# Nanobody design against dihydroneopterin aldolase

The target is dihydroneopterin aldolase from Lentisphaerota.

Target sequence: MNDKIFIRNLKMKTIVGTLPEERLTPREVILNVVLECDTRPAAAKDDLMLAVNYLDVHDQLINLGKTSQYYLIETLAQAAAELCLSLAGVQSVTVTVDKPGALSHSDSVAVEISRSK

Starting nanobody, numbered sequentially along its chain: QVQLQESGGGLVQAGGSLRLSCAASGHTQGLLLMGWFRQAPGKEREFVGAISYTGEFTSYADSVKDRFTISRDNAKNTVYLEMNNLKPEDTAVYYCAATRLFFIDPLRPEEVDYWGQGTQVTVSS

Structure prediction before any mutation:
Amino acid sequence: MNDKIFIRNLKMKTIVGTLPEERLTPREVILNVVLECDTRPAAAKDDLMLAVNYLDVHDQLINLGKTSQYYLIETLAQAAAELCLSLAGVQSVTVTVDKPGALSHSDSVAVEISRSK
Amino acid sequence: QVQLQESGGGLVQAGGSLRLSCAASGHTQGLLLMGWFRQAPGKEREFVGAISYTGEFTSYADSVKDRFTISRDNAKNTVYLEMNNLKPEDTAVYYCAATRLFFIDPLRPEEVDYWGQGTQVTVSS
């Protein structure tokens, strides 16, 4: 199934990076998440209990950022993907983690991964 | 509330094989890592191996690398430990472990959110 739910530009403060100053101070990262699922059961009955709970996905991703201290954005992306896939109804996920200001001559560096059940 | 139930332990001769299973039940959504620890009499509980929800990441203690394999079946909420070429030093109580946090190797006991009851593995010489 390739119905998609987008969580766009989820902004979080998290400790990420290998530099000493990065280990103590949370910084902003931006997540873009595409959840692949089957939306037909929820739509057929207009029933929240049959839908992927994207508010819960959002809240848990925010909590992941608050409770983690990963060195690499690759690791944060993998953890976010594992979390999304472990939730009901999510068949696959694409996660982009964007680290603004990580390189002096660019706006950001980002990693994007896709994982499926 | 998550319950972990191990099975498959027993007595085996050195060089033999066993397959342990750990079935998870309850609120299992959001369990990011599952794995195995073991504890021999008089020793601290030691990490054996772990696997991520997708299976993309696996990790093993050096002492069991190349002999033990962790796998999972998410349809059954079950993690397996296939133990080959068993040695007397593998004798221990094996505990299933699960956590809602993602950690890179090795997983420490204090990071585990849920423990199984343990299953005895005894390897005779």

All structures and binding outcomes here are computed predictions, with no experiments behind them.

## Contacts across the three CDR loops

Problem 1. If the G30I+L101P variant of the nanobody were made, would it be expected to lose grip on the target?

Solution. Yes, its predicted grip loosens greatly. In the starting design, the backbone of CDR1 residue G30 hydrogen-bonds to target S86, and L101 in CDR3 grazes target T67. The variant cannot be placed reliably. Both mutations restrict backbone freedom, so either might distort its loop. The starting design remains the baseline.

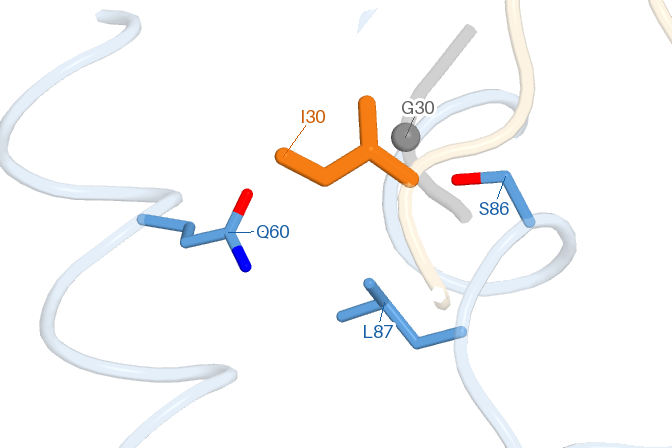
G30I overlaid on the baseline pose, with the old residue gray, the new one orange and target Q60, S86 and L87 blue. Dashes in these pictures mark polar contacts in a single prediction; the discussion ignores those that don't recur across predictions.

Problem 2. What is the expected effect of L32V+T99L on binding?

Solution. It is expected to enhance binding, and both mutations join the baseline. The smaller V32 in CDR1 rests against target E82 and L83, as leucine did. CDR3 position 99 has no lasting target contact before or after, so the contacts leave the gain unexplained.

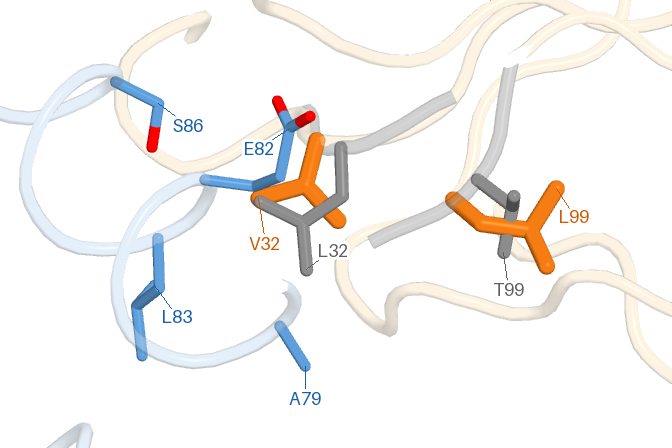
L32V+T99L with target A79, E82, L83 and S86.

Problem 3. In the model, does Y53H+F57L tighten or loosen the complex?

Solution. It loosens the modelled complex sharply, and the baseline stands. In CDR2, Y53 hydrogen-bonds through its backbone to target E82 and lies against L85, S86 and K117, while binder F57 meets target Q78. No dependable binding arrangement emerges afterward, perhaps because the smaller side chains cover this largely helical surface less well.

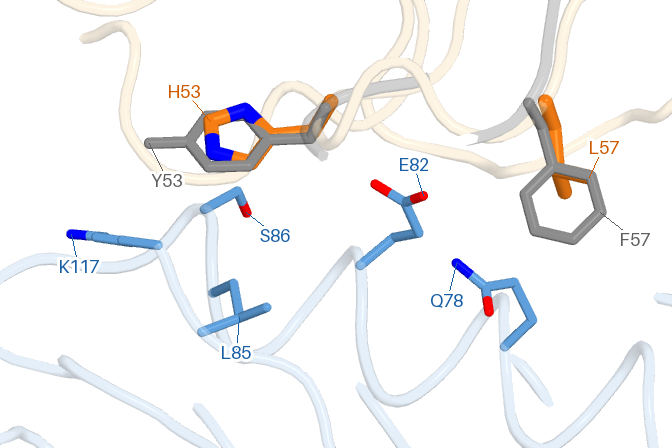
Y53H+F57L with target Q78, E82, L85, S86 and K117.

Problem 4. Which way does predicted affinity move with Q29E+D105G?

Solution. Predicted affinity moves upward, and both mutations are carried forward. E29 in CDR1 retains glutamine's packing against target L87 and A88. CDR3 position 105 makes no consistent contact in either form. Altered charge or loop flexibility might help, but the contacts reveal no cause.

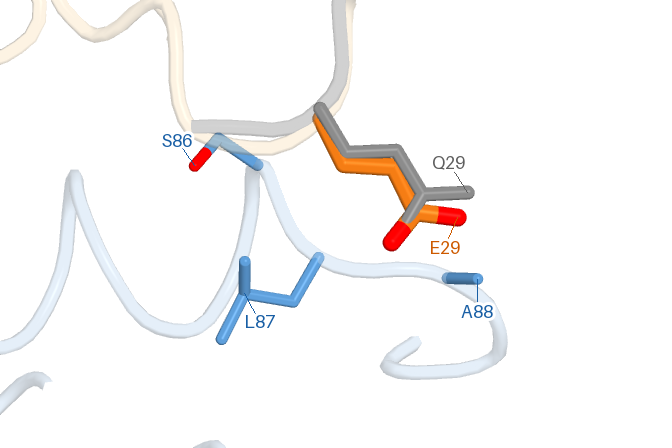
Q29E with target S86, L87 and A88.

Problem 5. Would an E29I+G30W variant be predicted to lose its hold on the target?

Solution. Yes, its predicted hold is far weaker, so the pair is dropped. Binder W30 keeps the backbone hydrogen bond to target S86 and adds packing against D56, V57, Q60, L83 and L87. However, binder I29 only skims target S86, L87 and A88, losing glutamate's closer fit against the latter two. The bulky ring may gain its contacts at its neighbor's expense, though either mutation could be responsible.

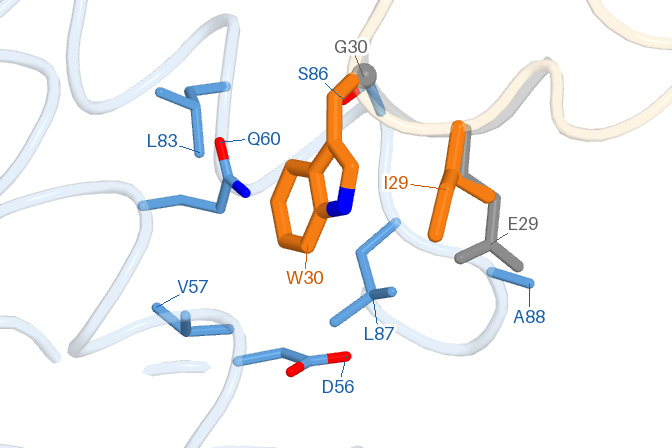
E29I+G30W with target D56, V57, Q60, L83, S86, L87 and A88.

Problem 6. How is G30A+F102H expected to affect binding?

Solution. It is expected to diminish binding greatly, and neither mutation is kept. F102 in CDR3 makes a backbone hydrogen bond to target Y70 and sits against Q78, A79 and E82. The variant has no trustworthy placement. The more polar histidine may suit that patch poorly, or alanine may disturb the binder loop that bonds to target S86.

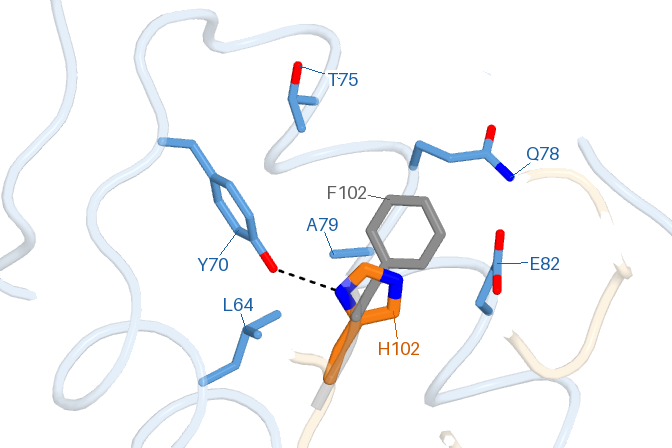
F102H with target Y70, Q78, A79 and E82.

## CDR1 and CDR2 along the target helix

Problem 7. Does L31I+L33I tighten or loosen the modelled complex?

Solution. It tightens the modelled complex, and this variant becomes the baseline. In CDR1, position 31 still just brushes target S86, and position 33 still lacks a stable contact. Isoleucine branches nearer the backbone than leucine and might support the loop's shape, but the contacts do not account for the improvement.

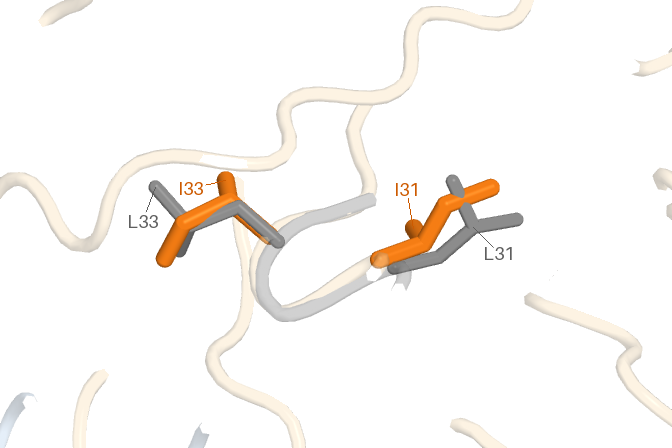
L31I+L33I, with no target residue near enough to draw.

Problem 8. In which direction does E29L+Y53E shift computed affinity?

Solution. Computed affinity falls steeply, so the baseline is unchanged. Binder E29 contacts target L87 and A88 but sits near the like-charged D56. Binder Y53, alongside its earlier contacts, now hydrogen-bonds to the backbone of target L85. The variant cannot be positioned with confidence. Leucine would remove one possible repulsion, but E53 gives up the aromatic ring and could introduce another with target E82.

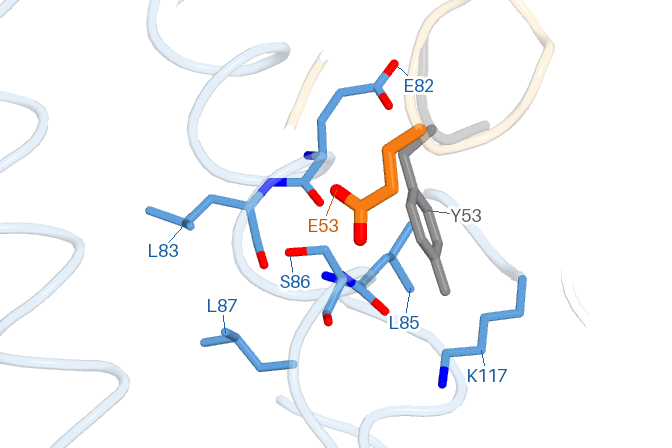
Y53E overlaid on the baseline pose, with target E82, L85, S86 and K117.

Problem 9. If G30L+Y53N were made, would its grip be expected to slacken?

Solution. Yes, its predicted grip slackens severely, and the pair is discarded. The model settles on no convincing complex. Asparagine can form hydrogen bonds but is probably too short to replace tyrosine against target L85, S86 and K117. Leucine may also hinder the binder backbone's approach to target S86.

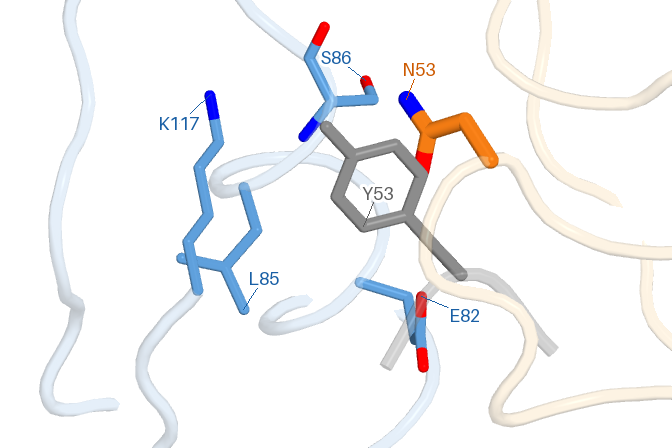
Y53N with target E82, L85, S86 and K117.

Problem 10. What effect on binding is expected from S52M+Y53G?

Solution. Much weaker binding is expected, and the baseline stays. Methionine lacks the hydroxyl through which binder S52 bonds to target E82, and glycine removes the tyrosine side chain altogether. Either loss could explain why the variant finds no reliable seat on the target.

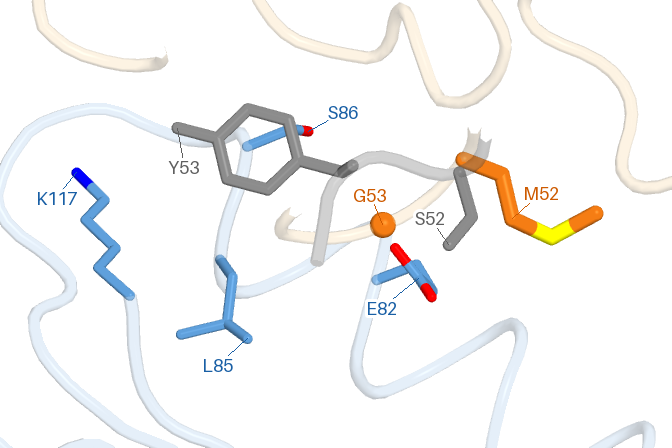
S52M+Y53G overlaid on the baseline pose, with target E82, L85, S86 and K117.

## The helix face and its edges

Problem 11. In the model, is the complex tighter or looser with E56Q+F102Q?

Solution. The modelled complex is far looser, so both mutations are left behind. E56 in CDR2 forms a salt bridge with target R115, despite lying near the negative target E82. Glutamine removes that charge, and at binder position 102 it replaces a ring with a flexible polar chain. Both could matter, but the variant's placement is too uncertain to trace new contacts.

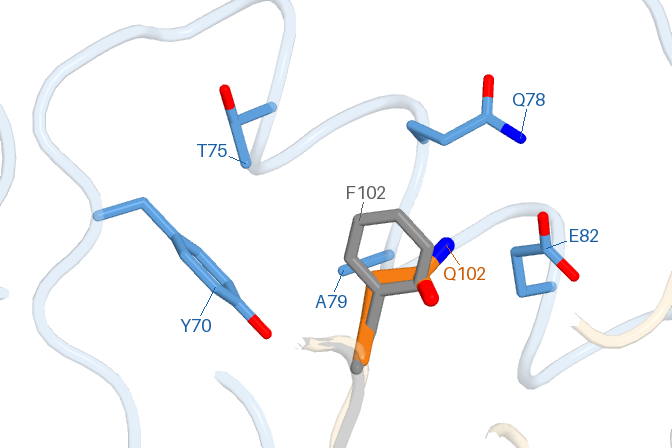
F102Q overlaid on the baseline pose, with target Y70, Q78, A79 and E82.

Problem 12. Where does predicted affinity go with E56L+F102V?

Solution. Predicted affinity drops a long way, and the baseline holds. Binder L56 leans on target Q78, giving up the salt bridge. Binder V102 meets target L64, A79 and L83 but loses the bond to Y70. Elsewhere, binder T54 gains a hydrogen bond to target Q78, while binder V32 leaves target L83. This suggests a shifted interface whose new contacts do not repay the losses.

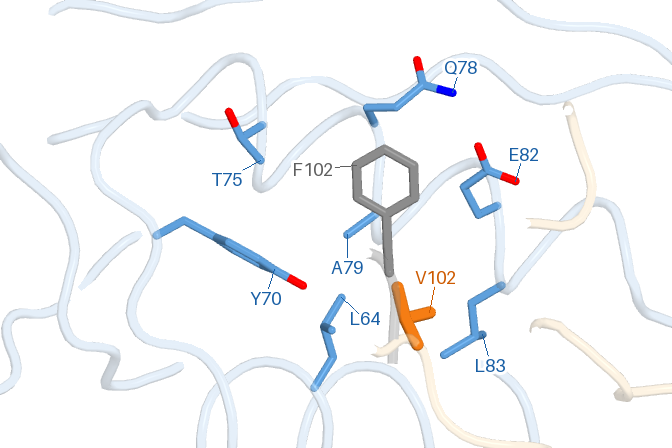
F102V with target L64, Y70, Q78, A79, E82 and L83.

Problem 13. Would E29F+I31W be expected to cost the nanobody its grip?

Solution. Yes, the predicted grip is much poorer, and the pair is not adopted. Two large rings enter CDR1, where E29 rested on target L87 and A88 and I31 scarcely reached target S86. No credible bound position results, possibly because the loop cannot accommodate the bulk.

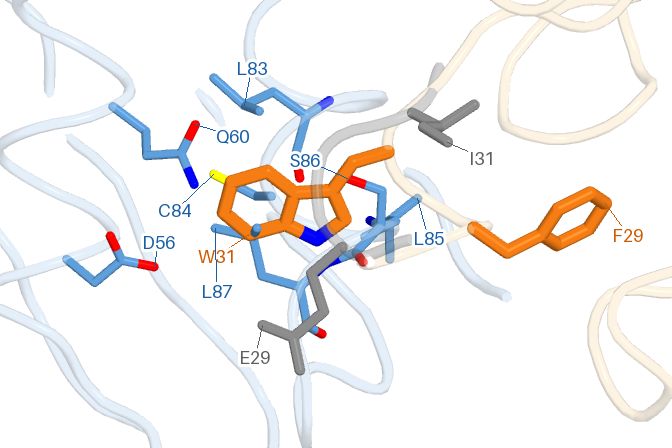
E29F+I31W overlaid on the baseline pose, with target D56, Q60, S86 and L87.

Problem 14. What is G30A+I104R expected to do to binding?

Solution. It is expected to reduce binding greatly, leaving the baseline in place. Binder A30 preserves the backbone hydrogen bond to target S86, and R104 in CDR3 grazes target T75 just as isoleucine did. These contacts do not explain the loss.

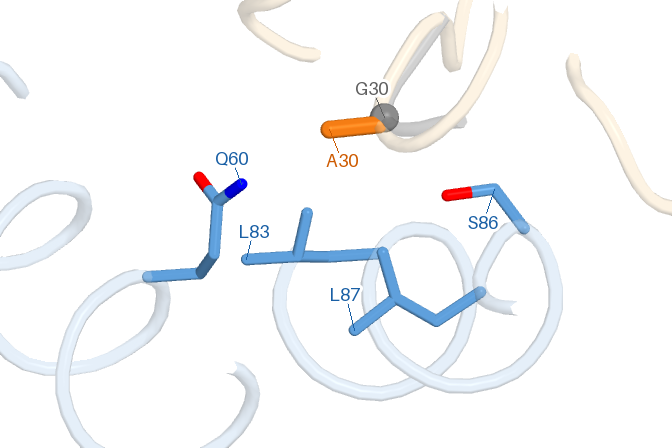
G30A with target Q60, L83, S86 and L87.

Problem 15. Does F57L+L101H tighten or loosen the computed complex?

Solution. It loosens the computed complex severely, and neither mutation is retained. Binder L57 still meets target Q78, but binder H101 loses leucine's light contacts with target L64, T67, S68 and Y70. Binder G30 also switches its hydrogen bond to the backbone of target S86. The reduced hydrophobic surface may seat the nanobody less well, though the two effects cannot be separated.

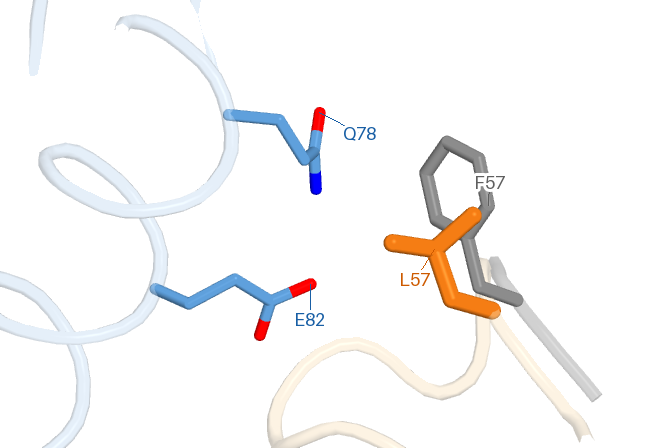
F57L with target Q78 and E82.

Problem 16. Which way does G30A+S52A move predicted affinity?

Solution. Predicted affinity moves sharply downward, so the baseline is kept. Binder A30 still bonds to target S86, but binder A52 loses the hydrogen bond to target E82 and hardly reaches it. Binder E56 also loses its salt bridge to target R115, and binder E29 its packing against target L87. The serine hydroxyl may help position CDR2, although G30A could contribute too.

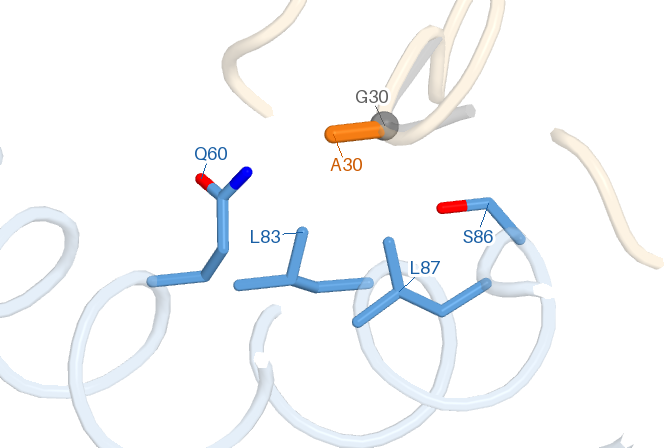
G30A beside target Q60, L83, S86 and L87.

## The whole interface

The best design comes from round 7 and carries Q29E+L31I+L32V+L33I+T99L+D105G. Its predicted binding is far better than that of the starting nanobody, with moderate confidence in the modelled interface.

Final sequence: QVQLQESGGGLVQAGGSLRLSCAASGHTEGIVIMGWFRQAPGKEREFVGAISYTGEFTSYADSVKDRFTISRDNAKNTVYLEMNNLKPEDTAVYYCAALRLFFIGPLRPEEVDYWGQGTQVTVSS

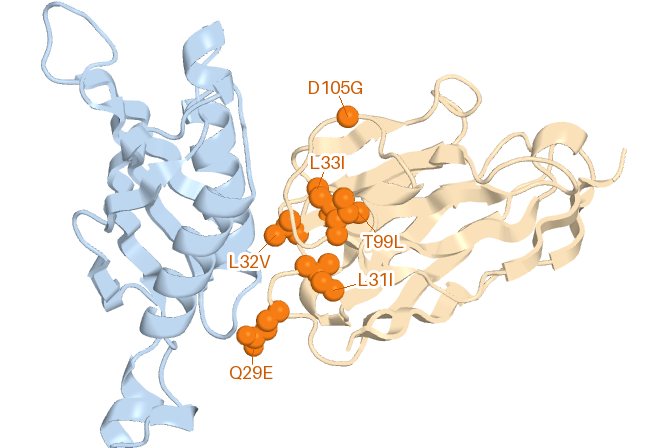
The final complex, with the target pale blue, the binder pale orange and side chains that differ from the start as orange spheres.

The predictions favor a binder centered on target E82, with hydrogen bonds from the small hydroxyl residues S52 and T54 and from the backbone of Y53. They favor aromatic side chains around it: binder Y53 against target L85, S86 and K117, binder F57 against target Q78, and binder F102 against target Q78, A79 and E82, with its backbone bonded to target Y70. An acidic binder residue at 56 pairs with target R115.

In CDR1, the favored design has glutamate at 29 beside target L87 and A88, glycine at 30 bonded to target S86, and a compact hydrophobic residue at 32 against target E82 and L83. Because mutations come in pairs throughout, individual preferences remain inferences. The predictions argue against replacing binder G30, Y53, F57 or F102, removing the S52 hydroxyl or E56 charge, putting proline or histidine at 101, or making position 29 hydrophobic. They favor preserving the central contacts while adjusting the loop residues around them.